A phenylalanine on a helix of the target sits at the center of this site, surrounded by side chains from a nanobody's framework and CDR loops. The target is a PDK1-type PH domain-containing protein from Chloropicon primus. All structures and binding effects described here are computed, not measured.

Target sequence: MAHSAGSEYLKGVLEDGEAVVRFGEVTKRKAGIATGAFTCQKRLLVLTSKPRLLYFCVDSKVFKGELDEVVTCYKKTETKFVVKTTKKERIFETGEDTGDQSADAWCTQIRFDFAGTEHYGSRY

Starting nanobody: EVQLVESGGGLVQAGGSLRLFCAASGFTVSDYIMAWLRQAPGKRREWVALILPDGKIYYADSVKDRFTISRDNAKNTVSLQMNSLKPEDTAIYFCARDDGTLNILWGQGTQVTVSS

Residues are numbered sequentially along each chain, not by an antibody scheme. The phenylalanine is the target's F112, and the binder meets it with A35, L37, A96, I104 and W106. Along the same helix, the target presents D104, T108, Q109 and R111. Each round alters the reference, meaning the best design so far, and is judged against it.

## Round 1: L102->I/I104->V

Both changes fall in CDR3. The binder's L102 rests against target V71, T72, R111, F114 and A115, while I104 touches F112.

The modeled complex suggests that the pair greatly loosens binding, and the starting design remains the reference. The variant has no reliable placement on the target. One change moves a side-chain branch and the other removes a carbon, so either could spoil the fit.

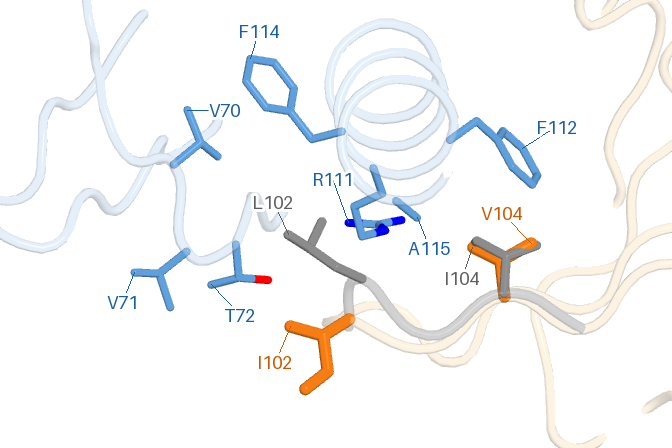
L102->I/I104->V overlaid on the reference pose near target V71, T72, R111 and F112, with old side chains gray, new ones orange and target residues blue. Throughout, dashed lines are the polar contacts of just the one model drawn; the discussion ignores those that don't recur across predictions.

## Round 2: D98->W

In CDR3, the binder's D98 lies against target R111 and forms a salt bridge with it.

The variant's affinity is estimated to be far lower than the reference's, so the change is dropped. No dependable pose emerges. Tryptophan removes the negative charge and adds a bulky ring, and both probably count against it beside this arginine.

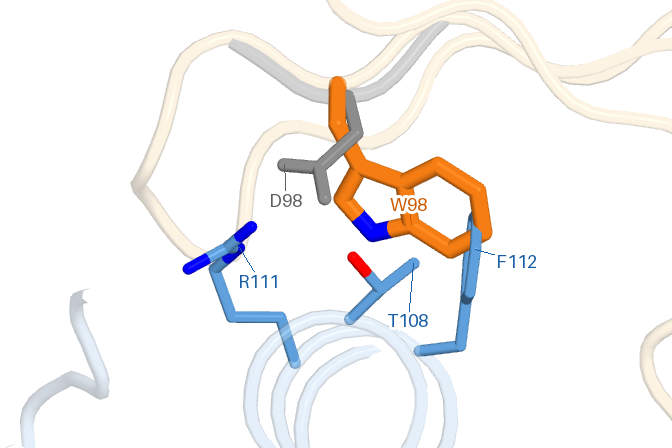
D98->W overlaid on the reference pose, with target T108, R111 and F112.

## Round 3: Y59->H

The binder's Y59, in CDR2, only grazes target D100.

Y59->H is predicted to leave the nanobody an about equally good binder, and the reference stands. Histidine brushes D100 just as lightly, which suggests that this position is too peripheral for the swap to matter.

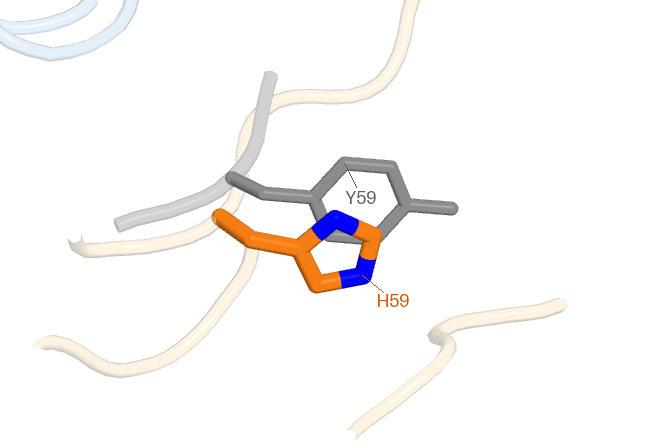
Y59->H, with no target residue near enough to be drawn.

## Round 4: L52->F/T101->R

L52 in the binder's CDR2 sits against target D104. T101 in CDR3 makes only glancing contact with target T72 and R111.

For this pair, computed binding is higher, and the variant becomes the reference. F52 still meets D104, while R101 merely skims R111. The aromatic ring may cover the helix surface better than leucine does, but the contacts hardly differ, and neither change can be credited separately.

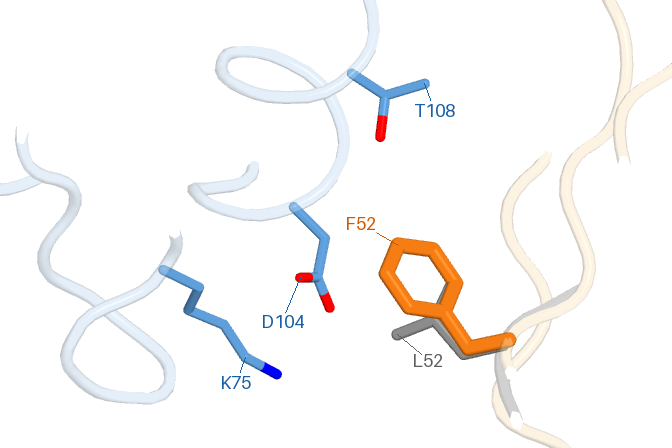
L52->F beside target K75, D104 and T108.

## Round 5: D98->W

The tryptophan change now comes in a binder carrying F52 and R101, where D98 still pairs with target R111.

Modeling suggests that it loosens binding sharply, and D98 stays. As in round 2, the variant cannot be placed with confidence. The same result in two backgrounds points to a local cause, probably the lost charge pair or the added bulk.

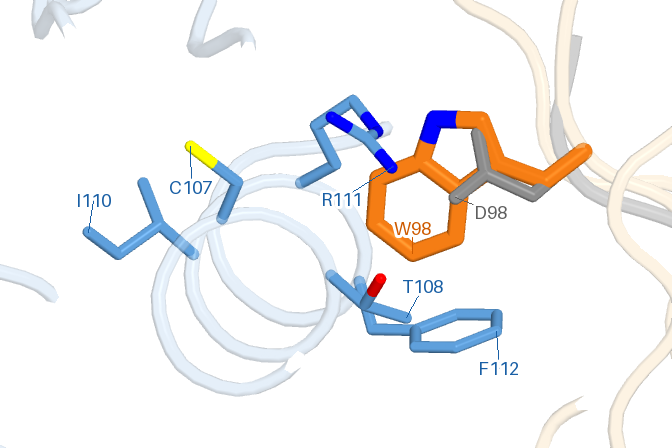
D98->W superimposed on the reference pose, near target C107, T108, R111 and F112.

## Round 6: Y58->W

The binder's Y58, in CDR2, leans on target D104 and hydrogen bonds to it.

Affinity is estimated to fall far below that of the reference, which is kept. The variant yields no trustworthy pose. Tryptophan is aromatic too, but it is wider and lacks the hydroxyl, so it probably cannot reproduce tyrosine's combination of fit and hydrogen bonding.

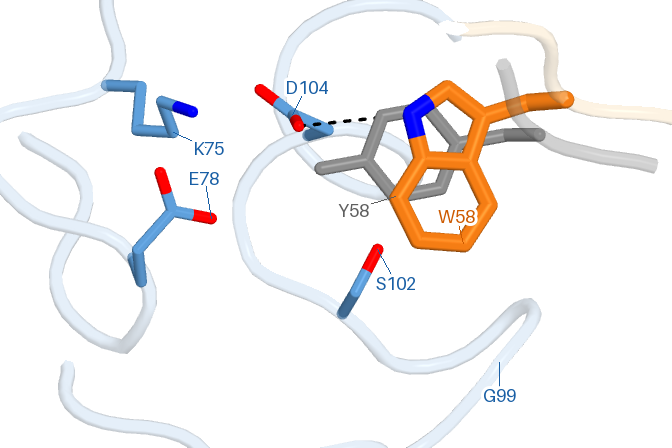
Y58->W among target E78, G99, S102 and D104.

## Round 7: Y58->R

The same tyrosine, with its hydrogen bond to target D104, now gives way to arginine.

Y58->R is expected to leave the nanobody a weaker binder, so tyrosine stays. R58 touches D104 and forms salt bridges with target E78 and D104, while the binder's W47 trades contact with target D100 for T108. Exposed salt bridges often gain little over contact with water, and these may not repay the loss of a rigid, well-fitted ring.

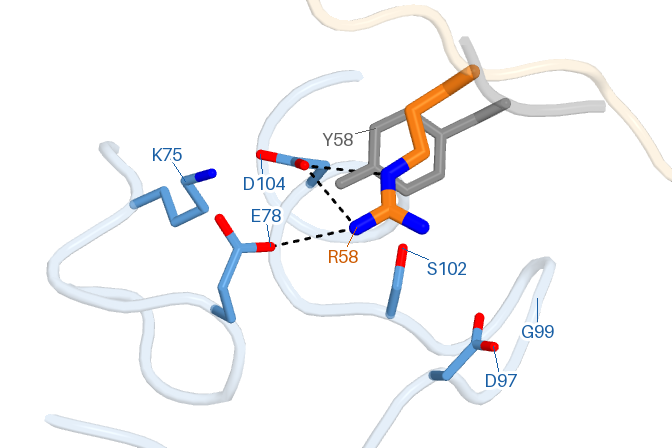
Y58->R with target K75, E78, S102 and D104.

## Round 8: F52->S

The binder's F52, acquired in round 4, lays its ring against target D104.

For F52->S, predicted binding is much lower, and the change is discarded. There is no convincing pose to inspect, but serine is probably too small to cover the surface that leucine or phenylalanine reaches.

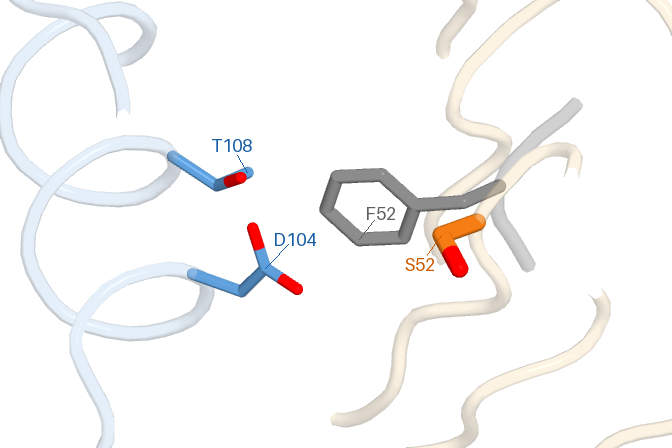
F52->S next to target D104 and T108.

## Round 9: F52->K

This change replaces the same ring with a long, positively charged side chain beside target D104.

The model suggests that binding loosens greatly, so F52 remains. Again the complex has no well-defined arrangement. A nearby acid does not guarantee that lysine will suit a position: its charge is costly to bury, and the target's K75 may repel it.

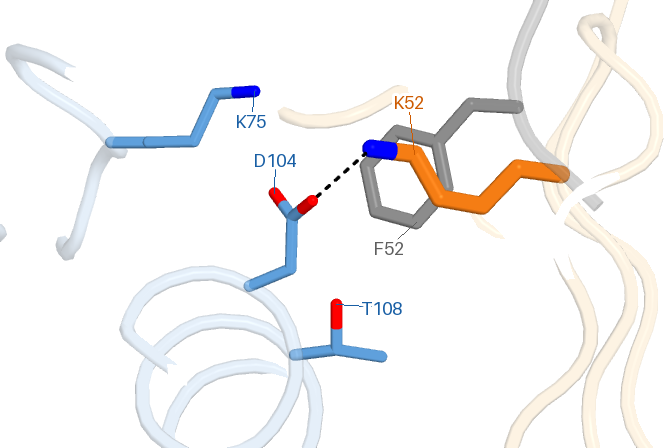
F52->K with target K75, D104 and T108.

## Round 10: L102->I

One change from round 1 returns alone. The binder's L102 contacts target V71, T72, R111, F114 and A115.

The variant's affinity is estimated to be higher, and it becomes the reference. The pose shifts, with I102 lying against target T72, Y120 and G121 and making a backbone hydrogen bond to Y120. The binder's Y58 moves its hydrogen bond from target D104 to S102, D98 reaches F112, and G100 gains a backbone hydrogen bond to R111. Binder W47 loses touch with target D100 and A105.

The benefit probably comes from this broader reseating. It also casts suspicion on I104->V in round 1, although positions 52 and 101 have changed since then.

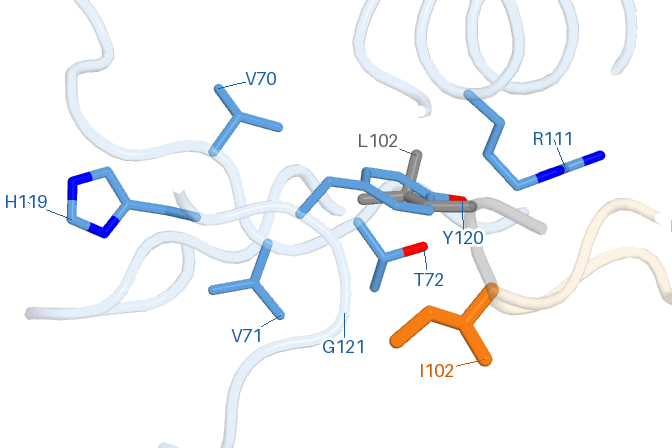
L102->I among target T72, R111, Y120 and G121.

## Round 11: D98->S/R101->N

The binder's D98 now touches target R111 and F112 and retains its salt bridge. R101 rests on target Y74 and has a backbone hydrogen bond to T72.

Together the changes are predicted to make a much weaker binder, and neither is kept. S98 hydrogen bonds to R111 and still touches F112, while N101 makes backbone hydrogen bonds to R111 and Y120. The binder's R44 leaves target V21. A neutral hydrogen bond is plausibly a poor substitute for the salt bridge, though R101->N may share the blame.

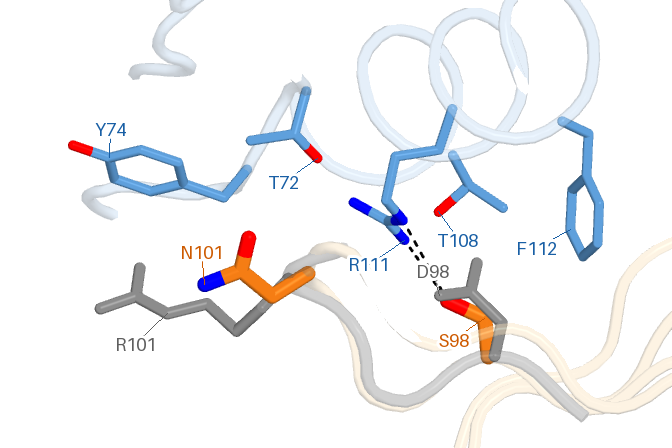
D98->S/R101->N near target T72, Y74, R111 and F112.

## Round 12: L50->P

L50, in the binder's CDR2, sits against T108 on the target helix.

For L50->P, modeled binding is higher, and proline joins the reference. P50 keeps the T108 contact, while the binder's W47 regains target A105 and loses its hydrogen bond to Q109. Proline's compact ring and restricted backbone may help the surfaces settle together, but the contacts alone do not explain the gain.

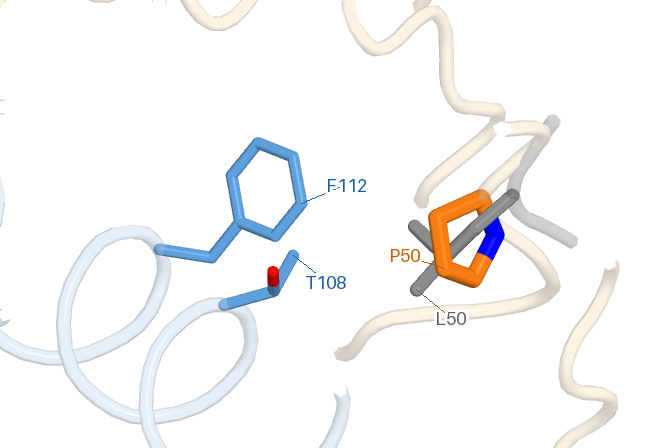
L50->P with target T108 and F112.

## Round 13: F52->Y/I102->P

The binder's F52 covers target D104. I102 meets target T72, Y120 and G121, with a backbone hydrogen bond to Y120.

The modeled complex suggests far looser binding, and the reference is unchanged. Y52 stays on D104 and adds hydrogen bonds to its backbone and to target T108. P102 touches Y120, G121 and Y124 but lacks the bond to Y120. Elsewhere, binder W47 loses target A105, R101 loses its backbone bond to T72, and I104 loses R111.

Proline has no backbone NH to donate and may distort CDR3. That is a plausible cause, although the tyrosine is never tested alone.

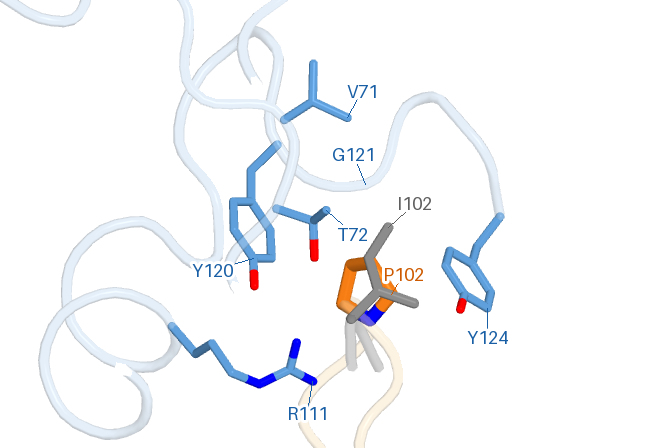
I102->P among target T72, Y120, G121 and Y124.

## Round 14: D98->Q

Glutamine replaces the binder's D98, which contacts target F112 and pairs with R111.

Affinity is estimated to be far below the reference's, so aspartate is retained. No reliable pose is found. Glutamine is polar and much smaller than tryptophan, which makes the missing negative charge the simplest explanation common to all the replacements here.

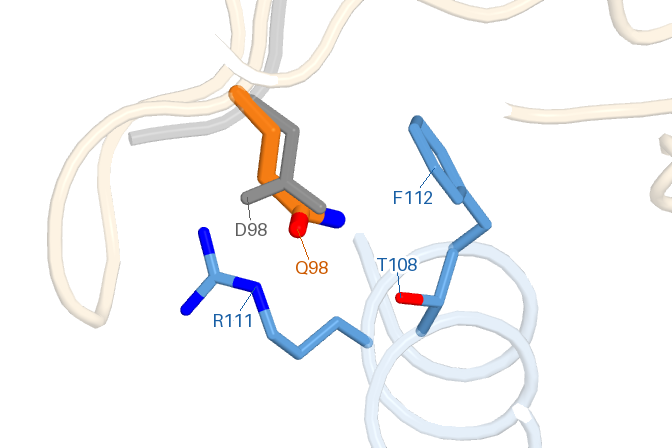
D98->Q beside target T108, R111 and F112.

## Round 15: I102->V

This change trims one carbon from the binder's I102, which lies against target T72, Y120 and G121.

I102->V is expected to leave an about equally good binder, and the reference keeps isoleucine. Valine loses G121 but preserves the T72 and Y120 contacts, including the backbone hydrogen bond. Binder W47 recovers its bond to target Q109. Both side chains branch at the beta carbon, which may support the same loop shape.

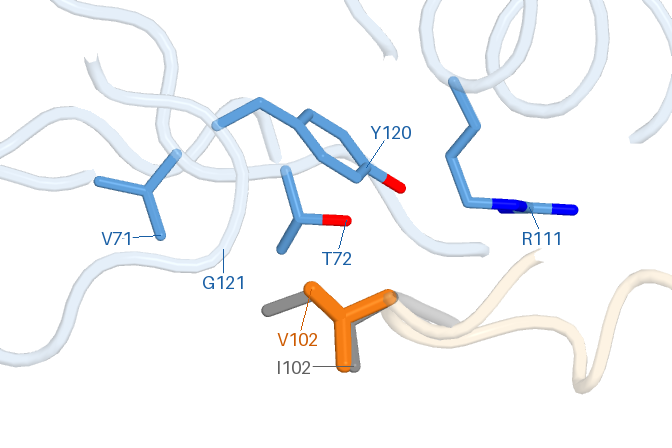
I102->V with target T72, Y120 and G121.

## Round 16: R101->K

The binder's R101 holds target T72 through a backbone hydrogen bond.

For R101->K, predicted binding is essentially steady, and arginine stays. Lysine makes the same bond and carries the same charge, so the particular shape of arginine's tip appears to matter little.

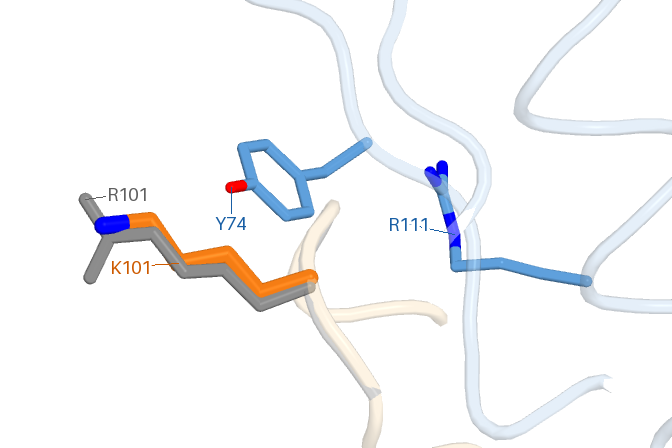
R101->K near target Y74 and R111.

## Round 17: I104->S

In CDR3, the binder's I104 nestles against target R111 and F112.

The model suggests that I104->S loosens binding severely, and it is not adopted. Serine makes no lasting contact with the target. Binder R101 gains a backbone hydrogen bond to target Y120 and I102 reaches Y124, but these apparently cannot replace the nonpolar cover over F112.

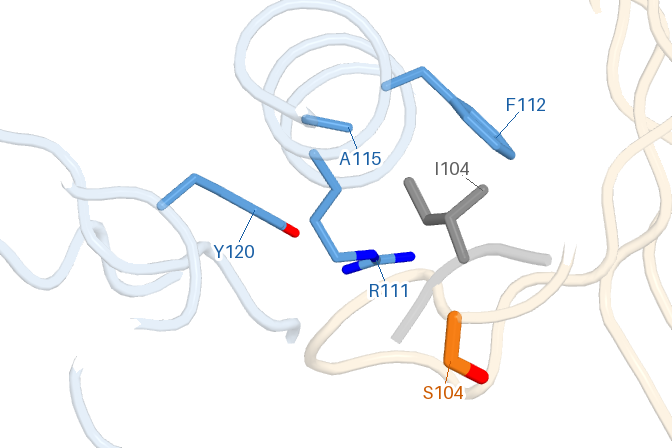
I104->S with target R111, F112, A115 and Y120.

## The resulting design

The best design is the reference set in round 12, carrying L50->P/L52->F/T101->R/L102->I. It is predicted to bind far better than the starting nanobody, and its interface is modeled with confidence.

Final sequence: EVQLVESGGGLVQAGGSLRLFCAASGFTVSDYIMAWLRQAPGKRREWVAPIFPDGKIYYADSVKDRFTISRDNAKNTVSLQMNSLKPEDTAIYFCARDDGRINILWGQGTQVTVSS

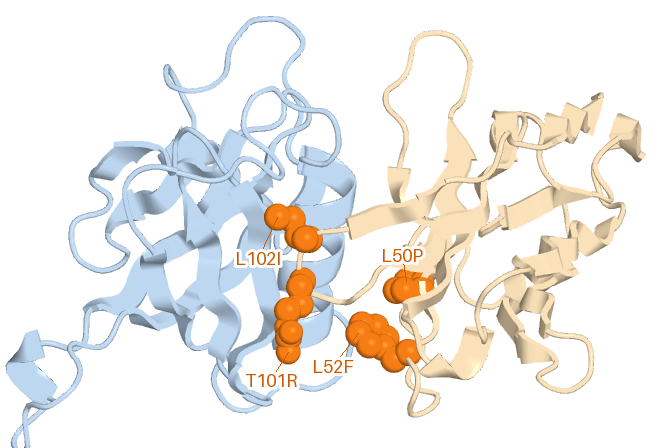
The whole final complex, with the target pale blue, the binder pale orange and the side chains that differ from the start as orange spheres.

## What this target wants

The predictions favor nonpolar cover around target F112 and a negative charge beside R111. The binder's A35, L37, A96, I104 and W106 supply the cover, although only I104 is varied here. D98 supplies the charge, and every variant lacking it fares much worse.

Near target D104 and T108, they favor proline at binder position 50, a large hydrophobic side chain such as phenylalanine at 52, and tyrosine at 58. Against target T72 and Y120, a beta-branched isoleucine or valine suits binder position 102. There is some freedom at 101, where lysine matches arginine, and at 59, where histidine matches tyrosine.

The changes to avoid in the binder, according to the models, are neutral residues at 98, serine at 104, serine or lysine at 52, and tryptophan or arginine at 58. Valine at 104, proline at 102 and tyrosine at 52 are suspect, though each appears only alongside another change. New hydrogen bonds or salt bridges do not by themselves improve predicted binding, so preserve the close fit along the helix and the charge pair with target R111 first.